# Editing a nanobody against a Myxococcia antibiotic biosynthesis monooxygenase

The starting design was a 114-residue nanobody (VHH) modelled against an antibiotic biosynthesis monooxygenase from Myxococcia. All structures here were predicted, and every binding outcome was computed from them rather than measured. Residues are numbered sequentially along each chain, not by an antibody scheme.

Target sequence: MPDSRVRVVARFAVKPEFIDAFIEAARRTMVEPTLGEPGCIEYDLCQDQAEPGRFAMIETWESADALAVHLAQESLQQAVGALMHMAAEPPTVQRLASISSAD

Starting nanobody: QVQLVESGGGLVQVGGSLRLSCVVSGSTDFFDTVGWYRQAPGKRREMVADINVYNWPRYAGSVKGRFTISRDNAKKTSYLQMNNVKPEDTGVYYCRLRDDGDYWGQGTQVTVSS

Co-folded model of the target and the binder:
């Protein structure tokens, strides 16, 4: 069966002195609000086990429309903007179609 | 059928300013990474600037500090503000959208005259 879900990996590289602050701010300003959004199935902030300044937001959205609404949120843009001074590198976003579940 | 329509090109004097616009229309689920590339006669098309879905811009070294890219998500539009233009900025400027596919506009000519 076709899978209408969209997977996203958003990656953040955080300066060493800001790691704890980033986790706290990202949880409060990105994770908590996003989990309440329509169509958000998974929104999980993960830390690289070998490189503690590297993070991924692992996301699953019910549909492309749900993700589009999320990405258009001014509050998300403000949250990411507020975290910019902590970033060592520009964040990246990769939108993924599931191969294994779409068959 | 995604369409990218550039506008704002034209003749500009050295040291002057010009603002390019790129309107994205058609069936696209997102307005992901949008950017500007340019091609001078006899040269390869080169990246000028792009801006991702998180509103984070990148610039070619040759334009950093002089050009500013921005986006309006509600209008699915990207802008390239070109300040303090130089003769080497002359070329055809193409809008590029990397979204559910890779899309290009037809280009708008910018000519810097002394």
């Amino acid at each position: 069966m076709p899978d209408s879900r969209v997977r996203v990996v958003a990656r953040f590289a955080v300066k060493p002195e800001f790691i704890d602050a980033f986790i706290e701010a990202a949880r409060r300003t990105m994770v908590e609000p996003t989990l309440g959004e329509p169509g958000c199935i998974e929104y999980d902030l993960c830390q690289d086990q070998a490189e503690p300044g590297r993070f991924a937001m692992i996301e699953t959205w019910e549909s492309a429309d749900a993700l589009a609404v999320h990405l258009a949120q001014e509050s998300l843009q403000q949250a990411v903007g507020a975290l910019m001074h902590m970033a060592a590198e520009p964040p990246t976003v990769q939108r993924l179609a599931s191969i294994s579940s779409a068959d | 059928q995604v369409q990218l329509v550039e506008s704002g090109g034209g003749l500009v004097q050295v040291g002057g300013s010009l603002r390019l616009s790129c309107v994205v229309s058609g069936s696209t689920d997102f307005f992901d990474t949008v950017g500007w590339y340019r091609q001078a006669p006899g040269k390869r098309r080169e990246m000028v600037a792009d801006i991702n879905v998180y509103n984070w811009p990148r610039y070619a070294g040759s334009v950093k500090g002089r050009f500013t890219i921005s986006r309006d998500n509600a209008k699915k539009t990207s802008y390239l503000q070109m300040n303090n233009v130089k003769p080497e900025d002359t070329g055809v400027y193409y809008c590029r959208l990397r979204d559910d596919g890779d899309y290009w506009g037809q280009g708008t000519q910018v000519t810097v005259s002394s």

The nanobody lay across the target's helices and a neighbouring strand. In CDR1, F30 rested against target A64, L67, A68, L71 and R95. Binder D32 and, from CDR3, D99 both formed salt bridges with that arginine.

In CDR2, N52 hydrogen-bonded to the backbone of target P91, while V53 touched target L71 and V93 and made a backbone hydrogen bond to Q77. Binder Y54 sat among target A10, V80, P91 and V93, and binder W56 covered target M84, A87, P90 and P91.

## 1. N52→K + W56→D

Per the model, N52→K + W56→D probably lowered affinity relative to the starting design. The complex could not be placed reliably, so the new contacts were unknown. The edits removed the amide bonded to target P91 and the indole covering target M84, A87, P90 and P91. Charged groups seem poorly suited to that largely nonpolar surface, although either edit could have been responsible.

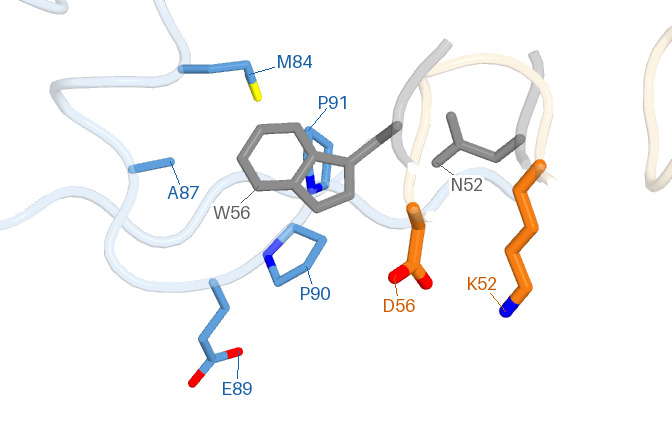
W56→D and N52→K near target M84, A87, E89, P90 and P91, with old side chains in gray, new ones in orange and target residues in blue. Dashes in these pictures mark polar contacts in a single prediction; only those that persist from model to model count as bonds in the text.

## 2. D29→M + V53→D

D29→M + V53→D may have made the nanobody a weaker binder than the running best, and the prediction gave no dependable arrangement. Binder D29 had only grazed target A64 and A68, whereas V53 had nestled against target L71 and V93. The cost of burying a carboxylate there is a plausible explanation, but the edits were not tested separately.

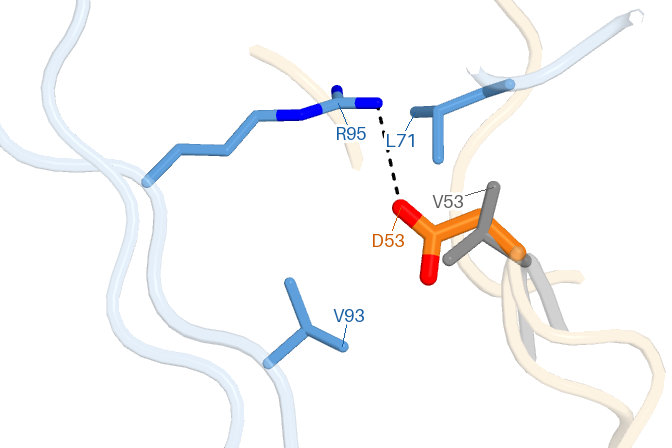
V53→D beside target L71, V93 and R95.

## 3. Y54→S

The complex bearing Y54→S was predicted to be looser than with the running best, and its geometry was uncertain. The tyrosine had occupied a hydrophobic pocket formed by target A10, V80, P91 and V93. A small, polar serine presumably left much of it empty.

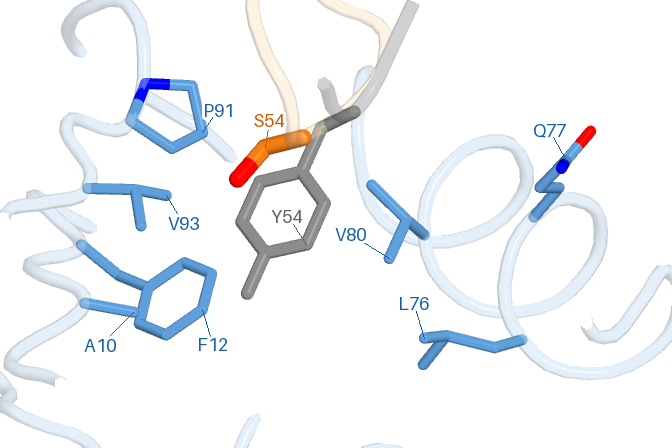
Y54→S amid target A10, F12, V80, P91 and V93.

## 4. Y54→N

Y54→N weakened predicted affinity, again without a well-defined complex. Asparagine is longer than serine, but its amide needs hydrogen-bond partners. The target's alanine, valine and proline side chains that had surrounded the tyrosine could offer none, which may explain the loss.

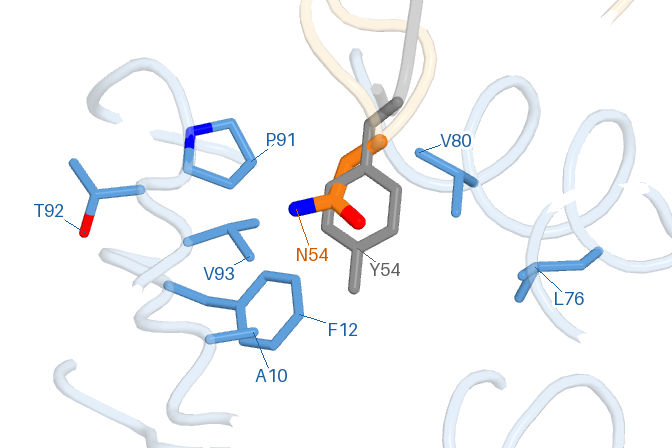
Y54→N with target A10, F12, V80, P91 and V93.

## 5. F30→Y + Y54→P

For the F30→Y + Y54→P variant, the interface was computed to bind worse, and no trustworthy placement emerged. The first edit added a hydroxyl to the ring beside target L67, L71 and R95. The second replaced the tyrosine in the pocket with a short residue that restricts the backbone. Their effects could not be separated here.

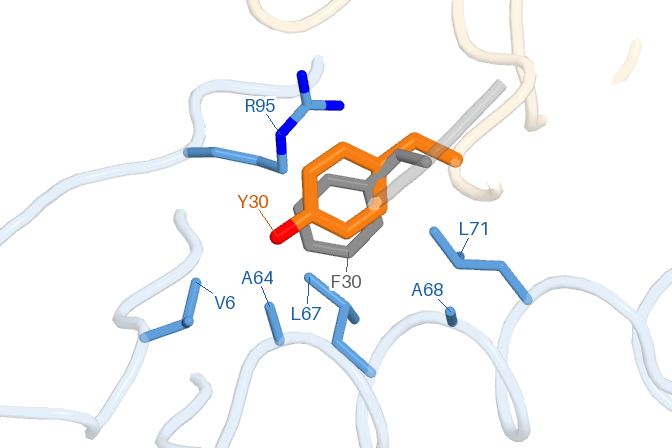
F30→Y near target A64, L67, A68, L71 and R95.

## 6. N52→Y

The N52→Y variant was expected to bind less strongly than the running best. The model could not settle on how it docked. Tested alone, this edit suggested that the compact asparagine matters, either for its hydrogen bond to the backbone of target P91 or because a larger side chain is hard to accommodate.

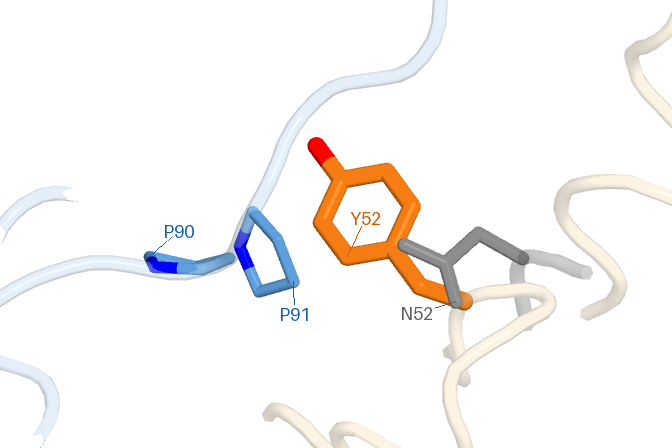
N52→Y next to target P90 and P91.

## 7. Y54→T

According to the model, Y54→T probably reduced affinity, and the orientation of the nanobody was unresolved. Threonine has a methyl group to offer target V80, P91 and V93, but it is short and still carries a hydroxyl. It likely supplied too little nonpolar surface to replace the ring.

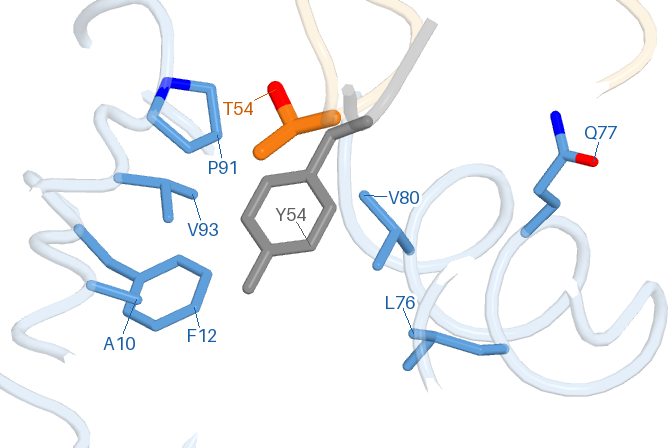
Y54→T among target A10, F12, V80, P91 and V93.

## 8. Y54→N + N55→R

Y54→N + N55→R gave a binder predicted to be less potent than the running best, with no reliable structure to inspect. Binder N55 had only brushed target Q77 and M84. Since Y54→N had been unfavorable alone, the result showed only that arginine next door did not rescue it.

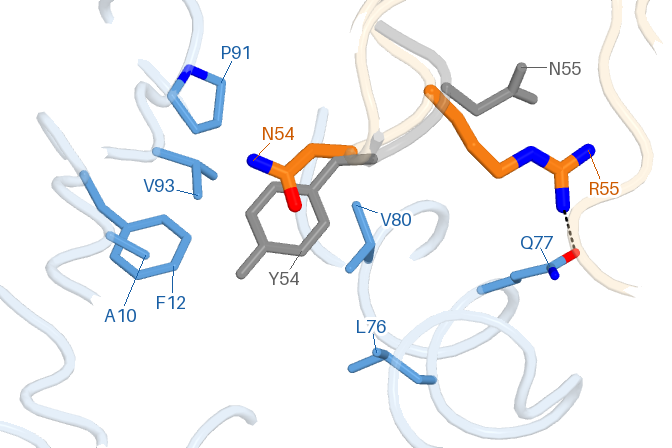
Y54→N and N55→R near target F12, Q77, V80, P91 and V93.

## 9. Y54→I

With Y54→I, the modelled complex was likely tighter than with the running best. Isoleucine kept the tyrosine's contacts with target P91 and V93 but not those with A10 and V80, and binder W56 now reached target V80.

An aromatic ring was therefore not required. Set against serine, asparagine and threonine, the result suggested that the pocket prefers a sizeable hydrophobic side chain. Isoleucine may have improved on tyrosine by fitting more compactly and letting its neighbour settle in. This variant became the running best.

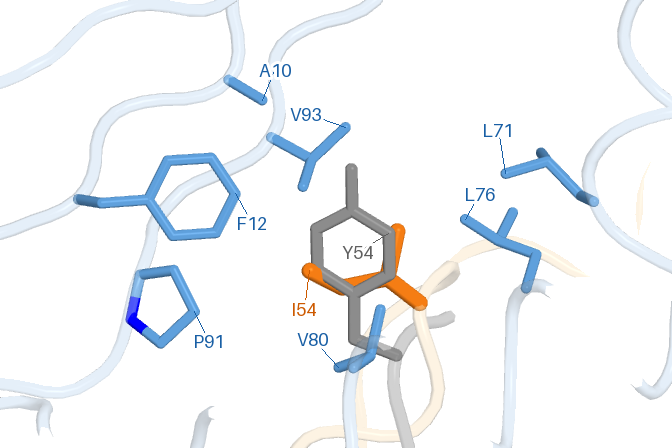
Y54→I surrounded by target A10, F12, L71, V80, P91 and V93.

## 10. N55→A + R58→E

N55→A + R58→E improved predicted affinity. Where binder N55 had just skimmed target M84, the alanine sat against target Q77. Binder E58 touched target P90, as the arginine had. Elsewhere, binder I54 gained contacts with target F12 and V80, and framework N73 hydrogen-bonded to the backbone of target L71.

The smaller residue at 55 may have let CDR2 seat more deeply, but the charge reversal at 58 could also have contributed. Both edits were carried forward.

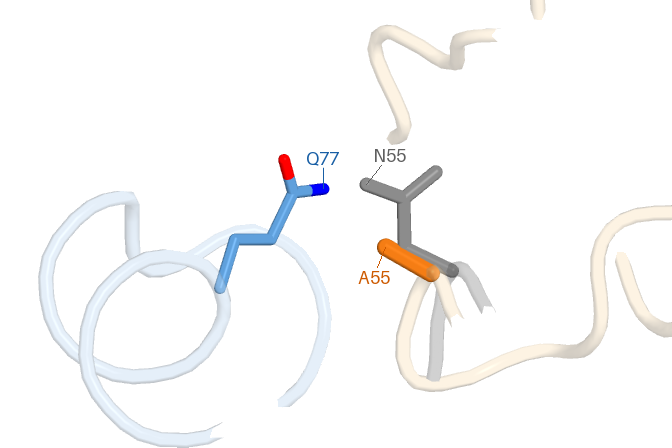
N55→A beside target Q77.

## 11. I54→P

For I54→P, the interface was predicted to bind far worse, and the complex lost its defined geometry. The isoleucine had been lodged against target F12, V80, P91 and V93. Proline is also nonpolar, so hydrophobicity alone was apparently insufficient. Its ring probably could not reach as far and may have distorted the loop.

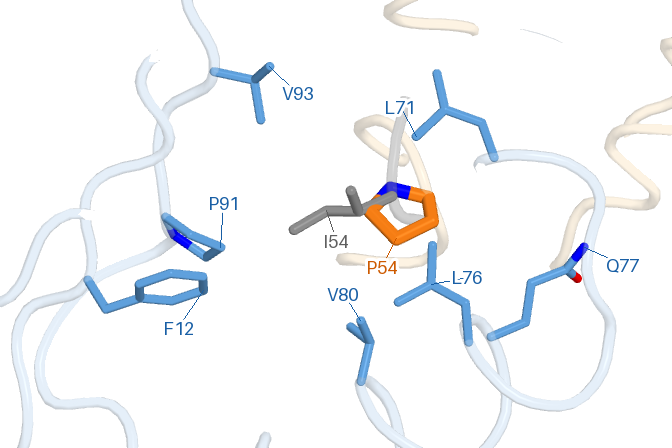
I54→P facing target F12, L71, V80, P91 and V93.

## 12. F30→W

The F30→W variant was computed to bind about as strongly as the running best. The phenylalanine had touched target L67, L71 and R95, but the tryptophan found no consistent contact. Instead, binder F31 met target L71 and V93, and binder D29 took over the salt bridge to target R95 from D32 and D99. CDR1 seemed able to trade one set of contacts for another. The edit was not kept.

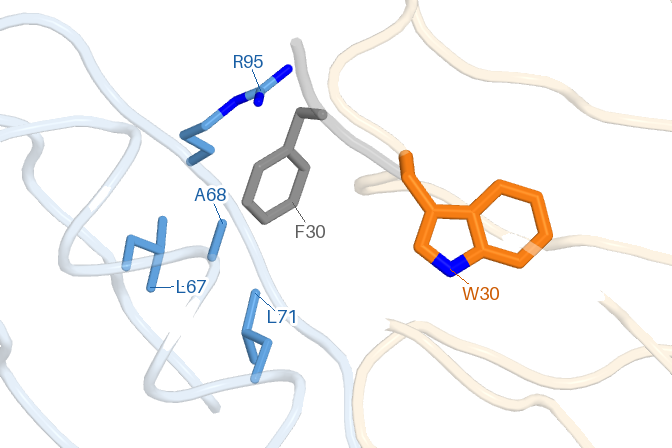
F30→W near target L67, A68, L71 and R95.

## 13. D32→T + N52→W

Per the model, D32→T + N52→W probably lowered affinity sharply. Binder T32 had no stable partner where the aspartate had paired with target R95. Binder W52 lay against target P91, T92 and V93 in place of the backbone hydrogen bond, and binder V53 lost target V93.

In CDR1, F30 left target L67 and R95, while D29 paired with that arginine and F31 met target L71 and V93. A similar shift had been harmless with F30→W, so suspicion fell on the bulky residue at 52. That agreed with N52→Y, although the threonine could not be ruled out. Neither edit was kept.

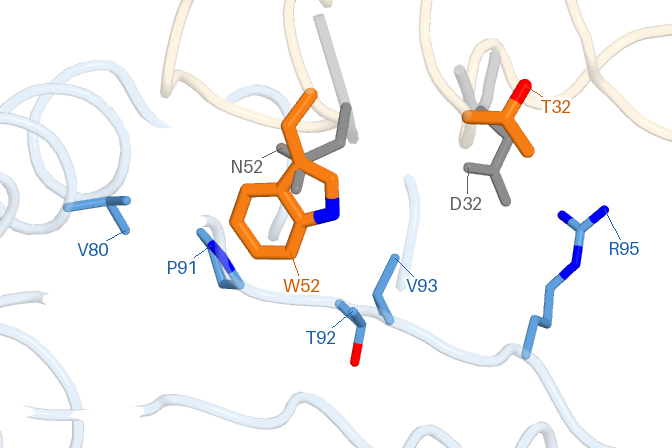
N52→W and D32→T with target V80, P91, T92, V93 and R95.

## 14. F30→S

F30→S left the binder, in the prediction, about as potent as the running best. The serine gave up the ring's contacts with target L67, L71 and R95 but hydrogen-bonded to the arginine, and binder I54 lost touch with target F12. With both a larger and a smaller residue tolerated, position 30 did not appear to be an essential anchor. The phenylalanine stayed.

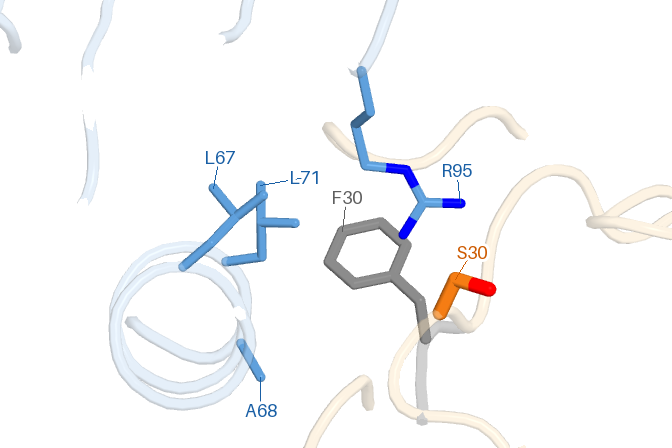
F30→S alongside target L67, A68, L71 and R95.

## 15. D32→N + D99→E

The complex bearing D32→N + D99→E was predicted to be far tighter than with the running best. Both aspartates had formed salt bridges with target R95, and neither replacement held a lasting contact. Binder D29 paired with the arginine instead, F31 settled against target L71 and V93, and F30 withdrew from target L67 and R95.

Removing a charge may have eased crowding among the binder's acidic groups. However, much the same rearrangement had accompanied a neutral result and a large loss, so the contacts did not explain this gain. Both edits were carried forward, with neither tested alone.

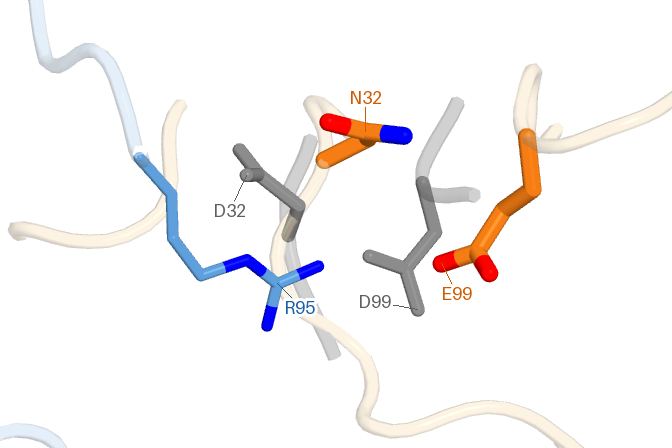
D32→N and D99→E around target R95.

## 16. P57→V + E58→R

P57→V + E58→R greatly weakened predicted affinity. Binder V57 still touched target M84, as the proline had, but R58 did not maintain the glutamate's contact with target P90, and binder W56 lost target V80. Proline may have braced the loop that presents the tryptophan, or the restored positive charge may have been unwelcome. The paired edits left this open, and both were dropped.

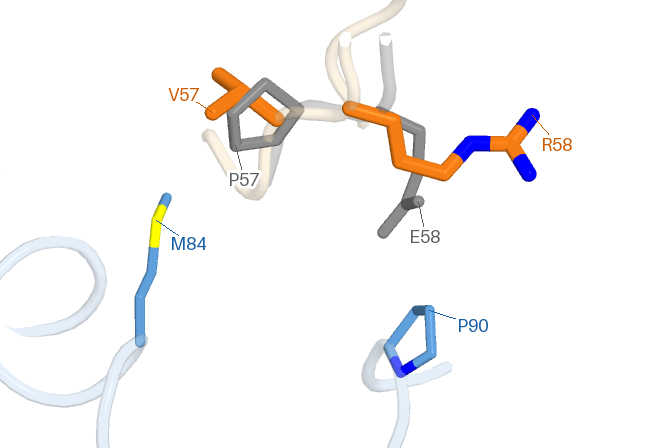
P57→V and E58→R near target M84 and P90.

## The resulting design

The overall best was variant 15, carrying D32→N + Y54→I + N55→A + R58→E + D99→E. It was predicted to bind far better than the starting design, with a confidently modelled interface.

Final nanobody: QVQLVESGGGLVQVGGSLRLSCVVSGSTDFFNTVGWYRQAPGKRREMVADINVIAWPEYAGSVKGRFTISRDNAKKTSYLQMNNVKPEDTGVYYCRLREDGDYWGQGTQVTVSS

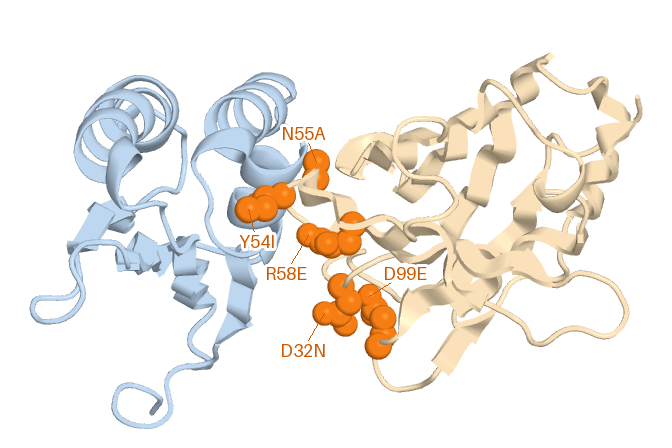
The whole final complex, with the target in pale blue, the binder in pale orange and side chains that differ from the start as orange spheres.

## What this target wants from a binder

The predictions favored a hydrophobic CDR2 lodged between the target's helices and strand. The clearest preference was isoleucine at binder position 54, against target F12, V80, P91 and V93. Serine, threonine, asparagine and proline were all disfavored there.

Around it, the best design kept nonpolar V53 against target L71 and V93, and broad, aromatic W56 across target V80, M84, A87, P90 and P91. Small A55, rigid P57 and acidic E58 met target Q77, M84 and P90, respectively. Evidence for these positions came only from paired edits, which argued tentatively against aspartate at 53 or 56 and against combining V57 with R58. Position 52 favored asparagine, bonded to the backbone of target P91; every variant with a larger residue there fared worse.

The rest of the interface looked more adaptable. The favored arrangement had acidic D29 pairing with target R95 and aromatic F31 against target L71, V93 and R95. N32 and E99 were preferred together over the aspartates, while position 30 tolerated very different sizes. In the framework, R71 made a backbone hydrogen bond to target Q77 and N73 bonded to the backbone of target L71, though neither position was varied. Overall, the predictions favored a snug, nonpolar CDR2 over extra salt bridges to target R95.